# Designing a minibinder against TusB

The target is the protein TusB from Escherichia coli O157:H7: MLHTLHRSPWLTDFAALLRLLSEGDELLLLQDGVTAAVDGNRYLESLRNAPIKVYALNEDLIARGLTGQISNDIIPIDYTDFVRLTVKHSGQMAW

The starting design is a minibinder of 90 residues: HSIIKIIRIIRIIIIIKMIKKRIAAVEYLIGLGEKNPDLKPSDENYEYTEGFSFAKGISLSNLYYLRRKLKKVLETVTEILIEEINKEDN

The predicted pose of the binder on its target:
């Protein structure tokens, strides 16, 4: 399952997102959801403990001036990589 | 299966639409920044389009770079869409 977070983690049911994550799932942060990648935020520790890879859309990081502030545990990707993720997973869920 | 292929194609089309909306938002902000070269983030000057926040200090040079990058990925993703449409289902 590919999960996409479109909104800031404090504006979404982040606990429900974490409960639905399974091994082999992946999470893409995009739009305002890229704020979850910022080093030192409280949601980042929950993502580190999850059994999944977490990506952030670099174009959305650039748009918000966040490129130098993301955690090393978050993998910046572009829209081409986003297309690859959507093809790789049979299901997709937006938050 | 052809249903799986159709779903993949629809998802890629949605991503292309996202890129185009972002290009439009960036071009709007470029126009604003070029007309107002001393514009700084404040409550009165705050612009927020498609998840962009002008109050985050995005510069005009970052907007030019982002426009160039978005137009390049649009070309690449469009090529990927065409390839996906032309694939034989297995």
């Amino acid at each position: 399952m590919l999960h996409t977070l479109h909104r800031s983690p404090w504006l979404t049911d982040f606990a429900a997102l974490l409960r639905l994550l399974s091994e082999g799932d992946e999470l893409l942060l995009l739009q305002d959801g890229v704020t979850a990648a910022v080093d030192g935020n409280r949601y980042l520790e929950s993502l580190r403990n999850a059994p999944i890879k977490v990506y952030a859309l670099n174009e959305d990081l650039i748009a918000r001036g966040l490129t130098g502030q993301i955690s090393n545990d978050i993998i910046p990707i572009d829209y081409t990589d986003f297309v690859r993720l959507t093809v790789k997973h049979s299901g997709q869920m937006a938050w | 299966h052809s249903i799986i292929k159709i779903i993949r194609i629809i998802r890629i089309i949605i991503i292309i639409k996202m890129i185009k909306k972002r290009i439009a938002a960036v071009e709007y902000l470029i126009g604003l920044g070029e007309k107002n070269p001393d514009l700084k983030p404040s409550d009165e000057n705050y612009e927020y389009t498609e998840g962009f926040s002008f109050a985050k200090g995005i510069s005009l040079s970052n907007l030019y770079y982002l426009r160039r990058k978005l137009k390049k990925v649009l070309e690449t993703v469009t090529e990927i869409l065409i390839e996906e449409i032309n694939k034989e289902d297995n």

The site on TusB is mostly helical. One stretch offers the largely nonpolar side chains of Tyr79, Phe82, Val83 and Val87, while another places acidic Glu59 and Asp60 beside Ile62, Ala63 and Arg64. The binder meets this surface with two helices and the loop between them.

All structures and binding outcomes here come from computational prediction, and none has been measured. Each candidate makes substitutions in the running best, which begins as the starting design. Residues belong to the binder unless identified as the target's.

Candidate 1. With Arg11 to Thr, Ile15 to Phe and Val77 to Leu, the binder ends up with far worse predicted binding. In the first helix, Arg11 originally hydrogen-bonds to the backbone of target His89 and Ser90, and Ile15 fits against target Tyr79, Phe82 and Val83. Val77 reaches the same patch from the second helix. The new sequence cannot be placed reliably on TusB. Crowding by larger side chains and lost hydrogen bonds are both plausible causes, but their effects cannot be separated.

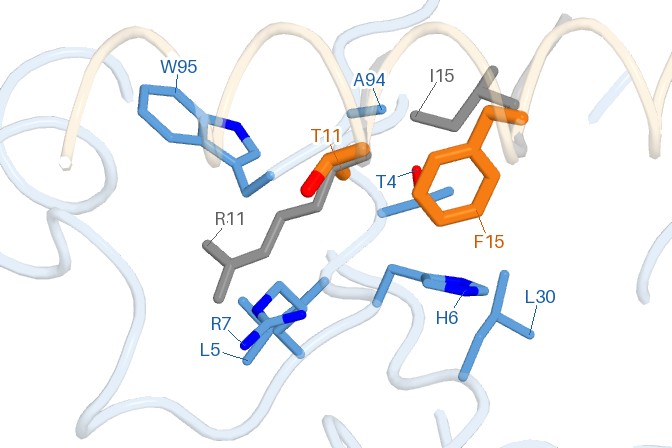
Ile15 to Phe and Arg11 to Thr, with old side chains gray, new ones orange and target residues, including His6, Leu30 and Trp95, blue. In every panel, a dashed line is a polar contact in that particular model; some don't hold up in repeat predictions, and the text doesn't count them.

Candidate 2. The sequence containing Lys56 to Glu, Leu66 to Tyr and Leu70 to Arg is predicted to bind about as tightly as the starting design, which stays in place. In the second helix, Leu66 touches target Glu59, Ile62 and Ala63, whereas tyrosine keeps only Ile62. Arg70 trades packing against target Glu59 and Tyr79 for a salt bridge to that glutamate, and loop position 56 has no stable contact either way. The binder shifts on the site, and the new charge pair may offset the lost packing.

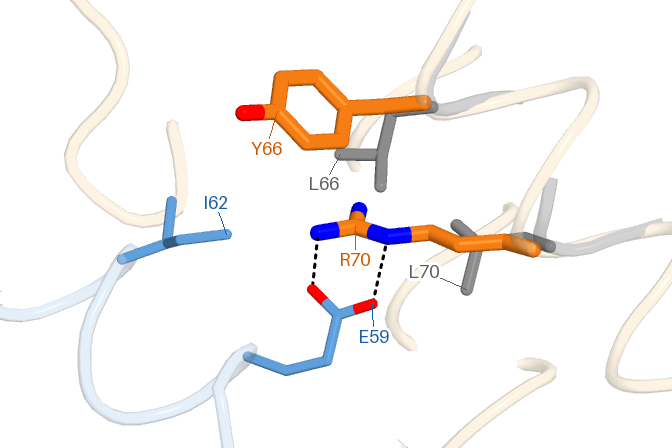
Leu66 to Tyr and Leu70 to Arg, with target Glu59 and Ile62.

Candidate 3. Changing Arg8 to Tyr and Val77 to Asp likely makes a far looser binder than the running best, according to the prediction. Arg8 originally rests on target Val87, and Val77 on target Tyr79 and Val83. No dependable bound arrangement emerges afterward, and both substitutions are dropped. Burying a carboxylate against nonpolar surface costs it favorable contact with water, so Asp77 is a reasonable suspect, although Tyr8 may contribute.

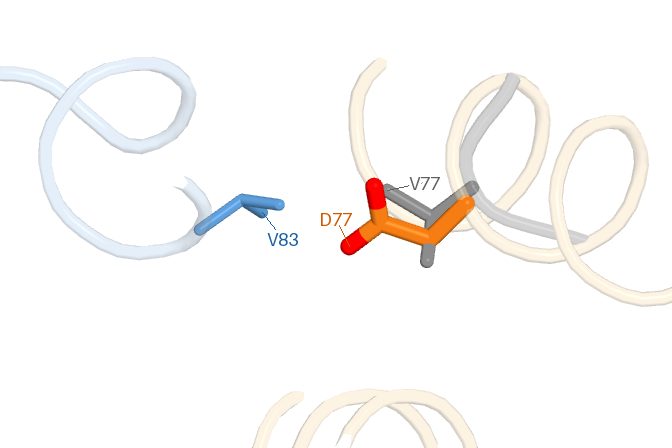
Val77 to Asp, with target Val83.

Candidate 4. For Ile4 to Lys, Lys35 to Leu and Ala55 to Asp, the direction of predicted binding is upward. Ala55 has no lasting contact, but Asp55 lies against target Arg64 and forms a backbone-to-backbone hydrogen bond with target Ala63. That bond does not itself require an aspartate side chain. Positions 4 and 35, in the first helix, make no persistent contact before or after. Elsewhere, Glu84 reaches target Val87 and Ile15 leaves target Tyr79. Better seating of the loop may explain the gain, and all three substitutions are carried forward.

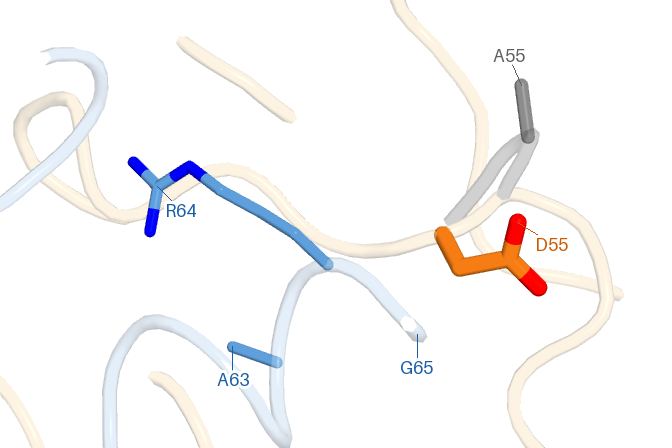
Ala55 to Asp, with target Ala63, Arg64 and Gly65.

Candidate 5. As for Ser61 to Glu and Val73 to Asp, the binder ends up binding better in the model. Both sit in the second helix, where position 61 has no regular partner on TusB. Asp73 preserves valine's packing against target Asp78 and Tyr79 and adds a hydrogen bond to target Thr80. It also brings negative charge close to target Glu59 and Asp78, which would ordinarily be a cost. The hydrogen bond, along with new packing by Arg22 and Asn62, may outweigh that repulsion. Both substitutions join the running best.

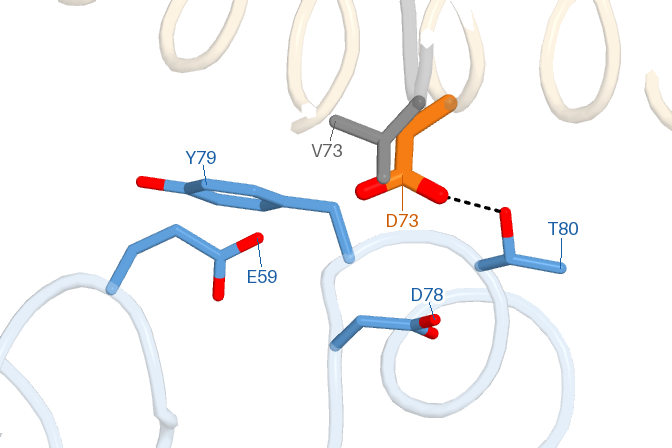
Val73 to Asp, with target Glu59, Asp78, Tyr79 and Thr80.

Candidate 6. The sequence containing Ile14 to Lys and Arg22 to Phe is predicted to bind slightly more tightly. Arg22, in the first helix, has a salt bridge to target Asp60 and hydrogen bonds to target Glu59 and Tyr79, but sits near the positive charge of target Arg64. Phenylalanine gives up those polar interactions and lies against target Glu59, Asp60, Ala63 and Tyr79. Aromatic packing and relief from repulsion may narrowly repay the loss. Position 14 makes no steady contact in either form, and the two substitutions are kept together.

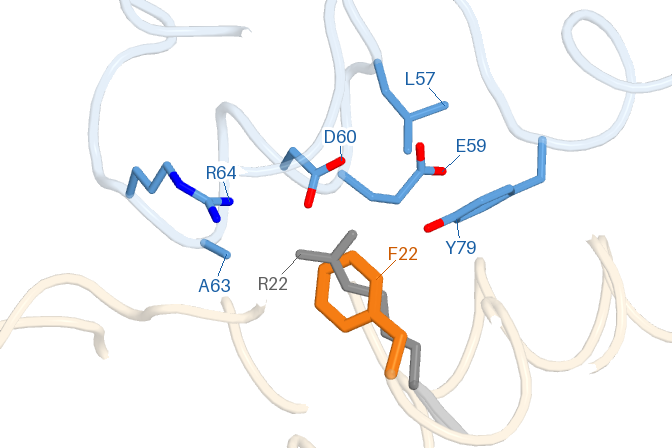
Arg22 to Phe, with target Glu59, Asp60, Ala63, Arg64 and Tyr79.

Candidate 7. Changing Phe22 to Tyr and Gly51 to Asp is expected to make the binder neither tighter nor looser than the running best. Tyr22 still meets target Tyr79 but exchanges its other packing for hydrogen bonds to target Asp60 and the backbone of target Glu59. In the loop, Asp51 hydrogen-bonds to target Gln31, replacing glycine's backbone bond to target Arg64. These appear to be even trades, and neither is kept.

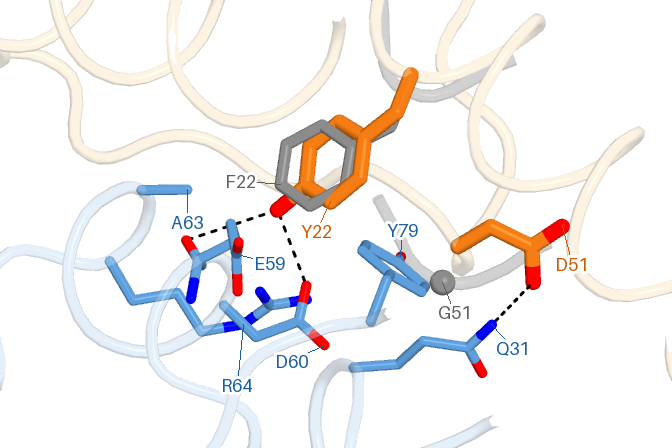
Phe22 to Tyr and Gly51 to Asp, with target Gln31, Glu59, Asp60, Arg64 and Tyr79.

Candidate 8. For Arg11 to His and Lys69 to His, predicted binding moves in no clear direction. His11 retains packing against target Thr86 and Gln92, and hydrogen-bonds to the latter instead of the backbone of target Ser90. His69 loses lysine's salt bridge to target Asp78 and only grazes target Glu59. That bridge therefore seems dispensable, unless other changes compensate for it. The running best is unchanged.

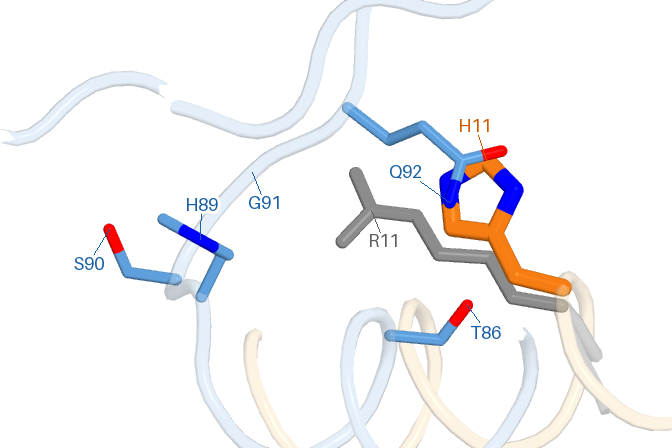
Arg11 to His, with target Thr86, His89, Ser90 and Gln92.

Candidate 9. With Arg8 to Leu and Ile19 to Phe, the binder ends up with slightly worse predicted binding. Both are first-helix positions. Leu8 keeps the contact with target Val87 and adds target Thr86, while Phe19 meets target Tyr79 as isoleucine does. The contacts do not explain the decline, a reminder that touching more of the target need not help. Neither substitution is retained.

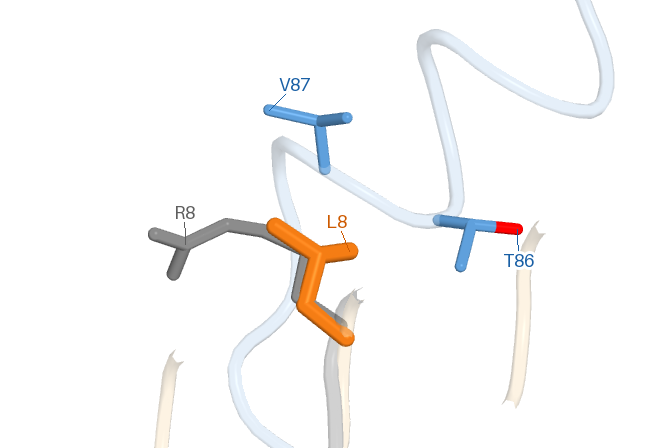
Arg8 to Leu, with target Thr86 and Val87.

Candidate 10. The sequence containing Phe52 to Leu and Asp73 to Glu binds with essentially unchanged tightness in the model. Loop position 52 only brushes the target with either side chain. Glu73 keeps the same packing and acidic neighbors, but its hydrogen bond goes to the backbone of target Tyr79 instead of target Thr80. The position seems to accommodate a longer polar side chain, though the candidate is not adopted.

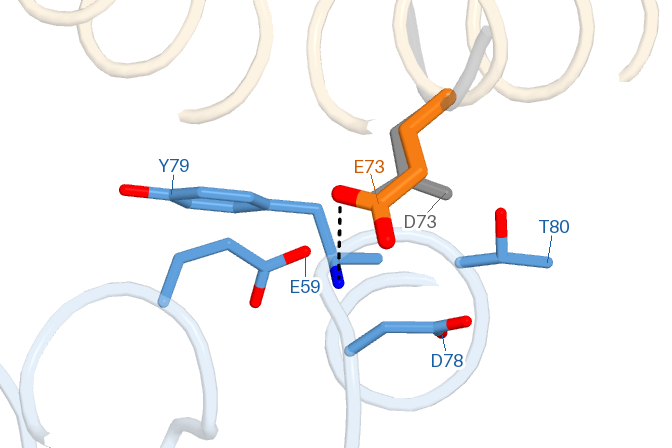
Asp73 to Glu, with target Glu59, Asp78, Tyr79 and Thr80.

Candidate 11. Changing Lys17 to Arg and Phe22 to His likely leaves modelled binding level with the running best. Neither residue at position 17 engages TusB consistently. His22 stays against target Glu59 and hydrogen-bonds to target Tyr79, but covers less of the site than phenylalanine. The polar bond may make up for the smaller ring. The running best keeps Lys17 and Phe22.

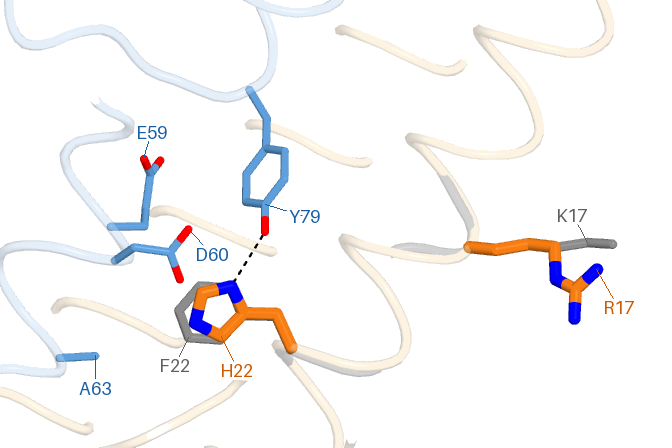
Phe22 to His and Lys17 to Arg, with target Glu59, Asp60, Ala63 and Tyr79.

Candidate 12. For Lys14 to Arg and Asp55 to Ala, predicted binding holds about steady. Position 14 still lacks a stable partner. The restored Ala55 loses contact with target Gly65, yet keeps the backbone bond to target Ala63 and the packing against target Arg64. This suggests that the loop can sit here without aspartate, and cautions against crediting its charge for the gain in candidate 4. Neither substitution goes forward.

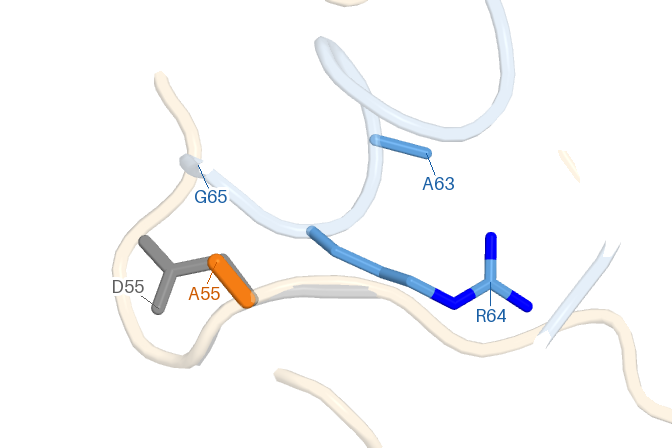
Asp55 to Ala, with target Ala63, Arg64 and Gly65.

Candidate 13. As for Ile19 to Val and Val77 to Gln, the binder is predicted to bind about as well as before. The smaller Val19 still reaches target Tyr79. Gln77 maintains contact with target Val83, and also lies against target Tyr79 and hydrogen-bonds to its backbone. Position 77 can thus apparently take a longer, neutral polar residue, so size or polarity alone is a poor explanation for candidates 1 and 3. The running best stands.

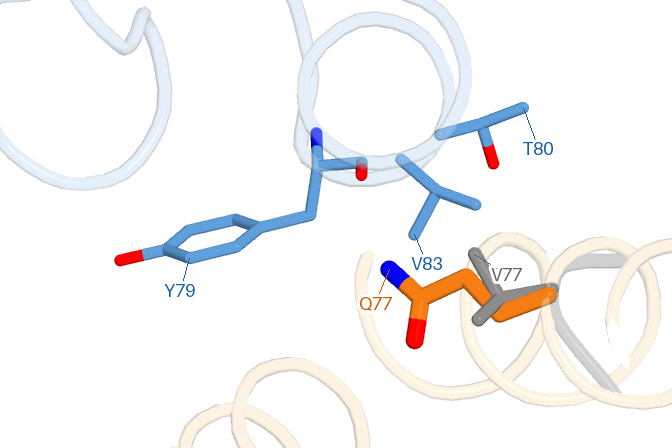
Val77 to Gln, with target Tyr79, Thr80 and Val83.

Candidate 14. The sequence containing Tyr65 to Val and Asp73 to Gln has about the same computed affinity as the running best. Val65 loses the tyrosine's contact with target Ile62. Gln73 removes the like-charge pairing and hydrogen-bonds to target Glu59 and the backbone of target Tyr79. A gain at one position could mask a loss at the other, or both could matter little. Both substitutions are set aside.

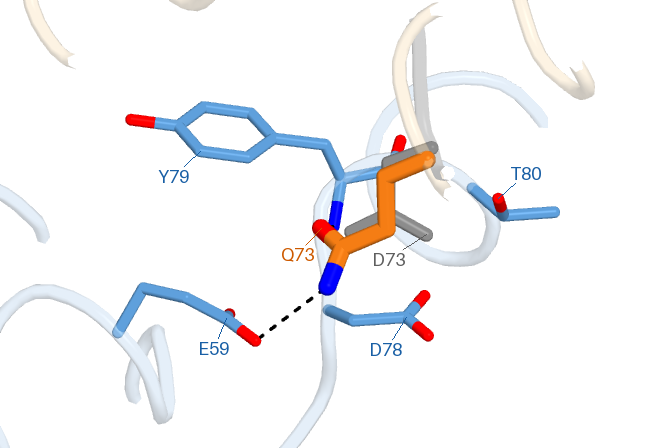
Asp73 to Gln, with target Glu59, Asp78, Tyr79 and Thr80.

Candidate 15. Changing Thr76 to His and Ile80 to Tyr is expected to make the binder neither tighter nor looser. Late in the second helix, His76 only skims target Thr80, where threonine rests against it, and Tyr80 takes over isoleucine's contact with target Val83. This end of the interface appears to tolerate larger side chains without benefiting, and neither is kept.

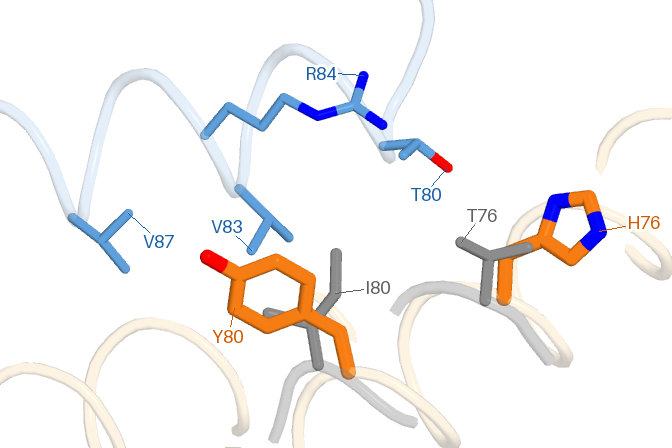
Ile80 to Tyr and Thr76 to His, with target Thr80, Val83, Arg84 and Val87.

The best design overall is candidate 6, which is predicted to bind far better than the start, with a confidently modelled interface. It carries Ile4 to Lys, Ile14 to Lys, Arg22 to Phe, Lys35 to Leu, Ala55 to Asp, Ser61 to Glu and Val73 to Asp.

Its sequence is: HSIKKIIRIIRIIKIIKMIKKFIAAVEYLIGLGELNPDLKPSDENYEYTEGFSFDKGISLENLYYLRRKLKKDLETVTEILIEEINKEDN

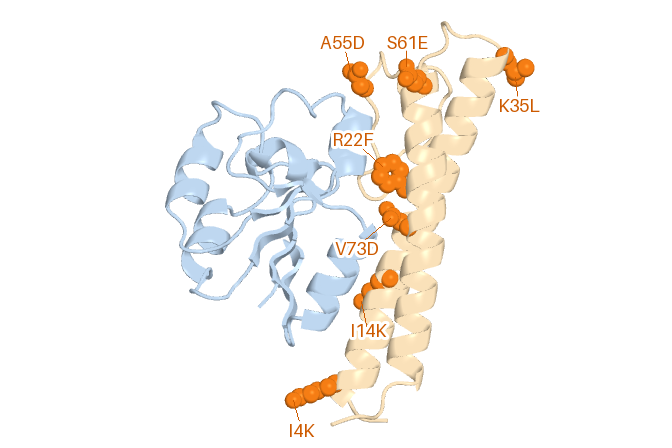
The whole final complex, with TusB pale blue, the binder pale orange and side chains that differ from the start as orange spheres.

The predictions favor a binder that covers target Tyr79, Phe82 and Val83 with nonpolar side chains, here Ile12, Ile15, Met18, Ile19, Val77 and Ile80. Leu66 and Leu70 extend that packing toward target Glu59 and Ile62, while the loop backbone at position 55 bonds to target Ala63 with either aspartate or alanine present. Position 22 suits a ring, with phenylalanine, tyrosine and histidine faring similarly. Position 73 suits a hydrogen-bonding side chain such as aspartate, glutamate or glutamine, and position 11 accepts arginine or histidine.

The predictions most strongly disfavor Thr11 combined with Phe15 and Leu77, and Tyr8 combined with Asp77, while Leu8 with Phe19 is mildly disfavored. Because every substitution comes with others, these preferences remain inferences, but they argue against adding bulky rings at positions 15 and 19 or placing a negative charge against target Val83.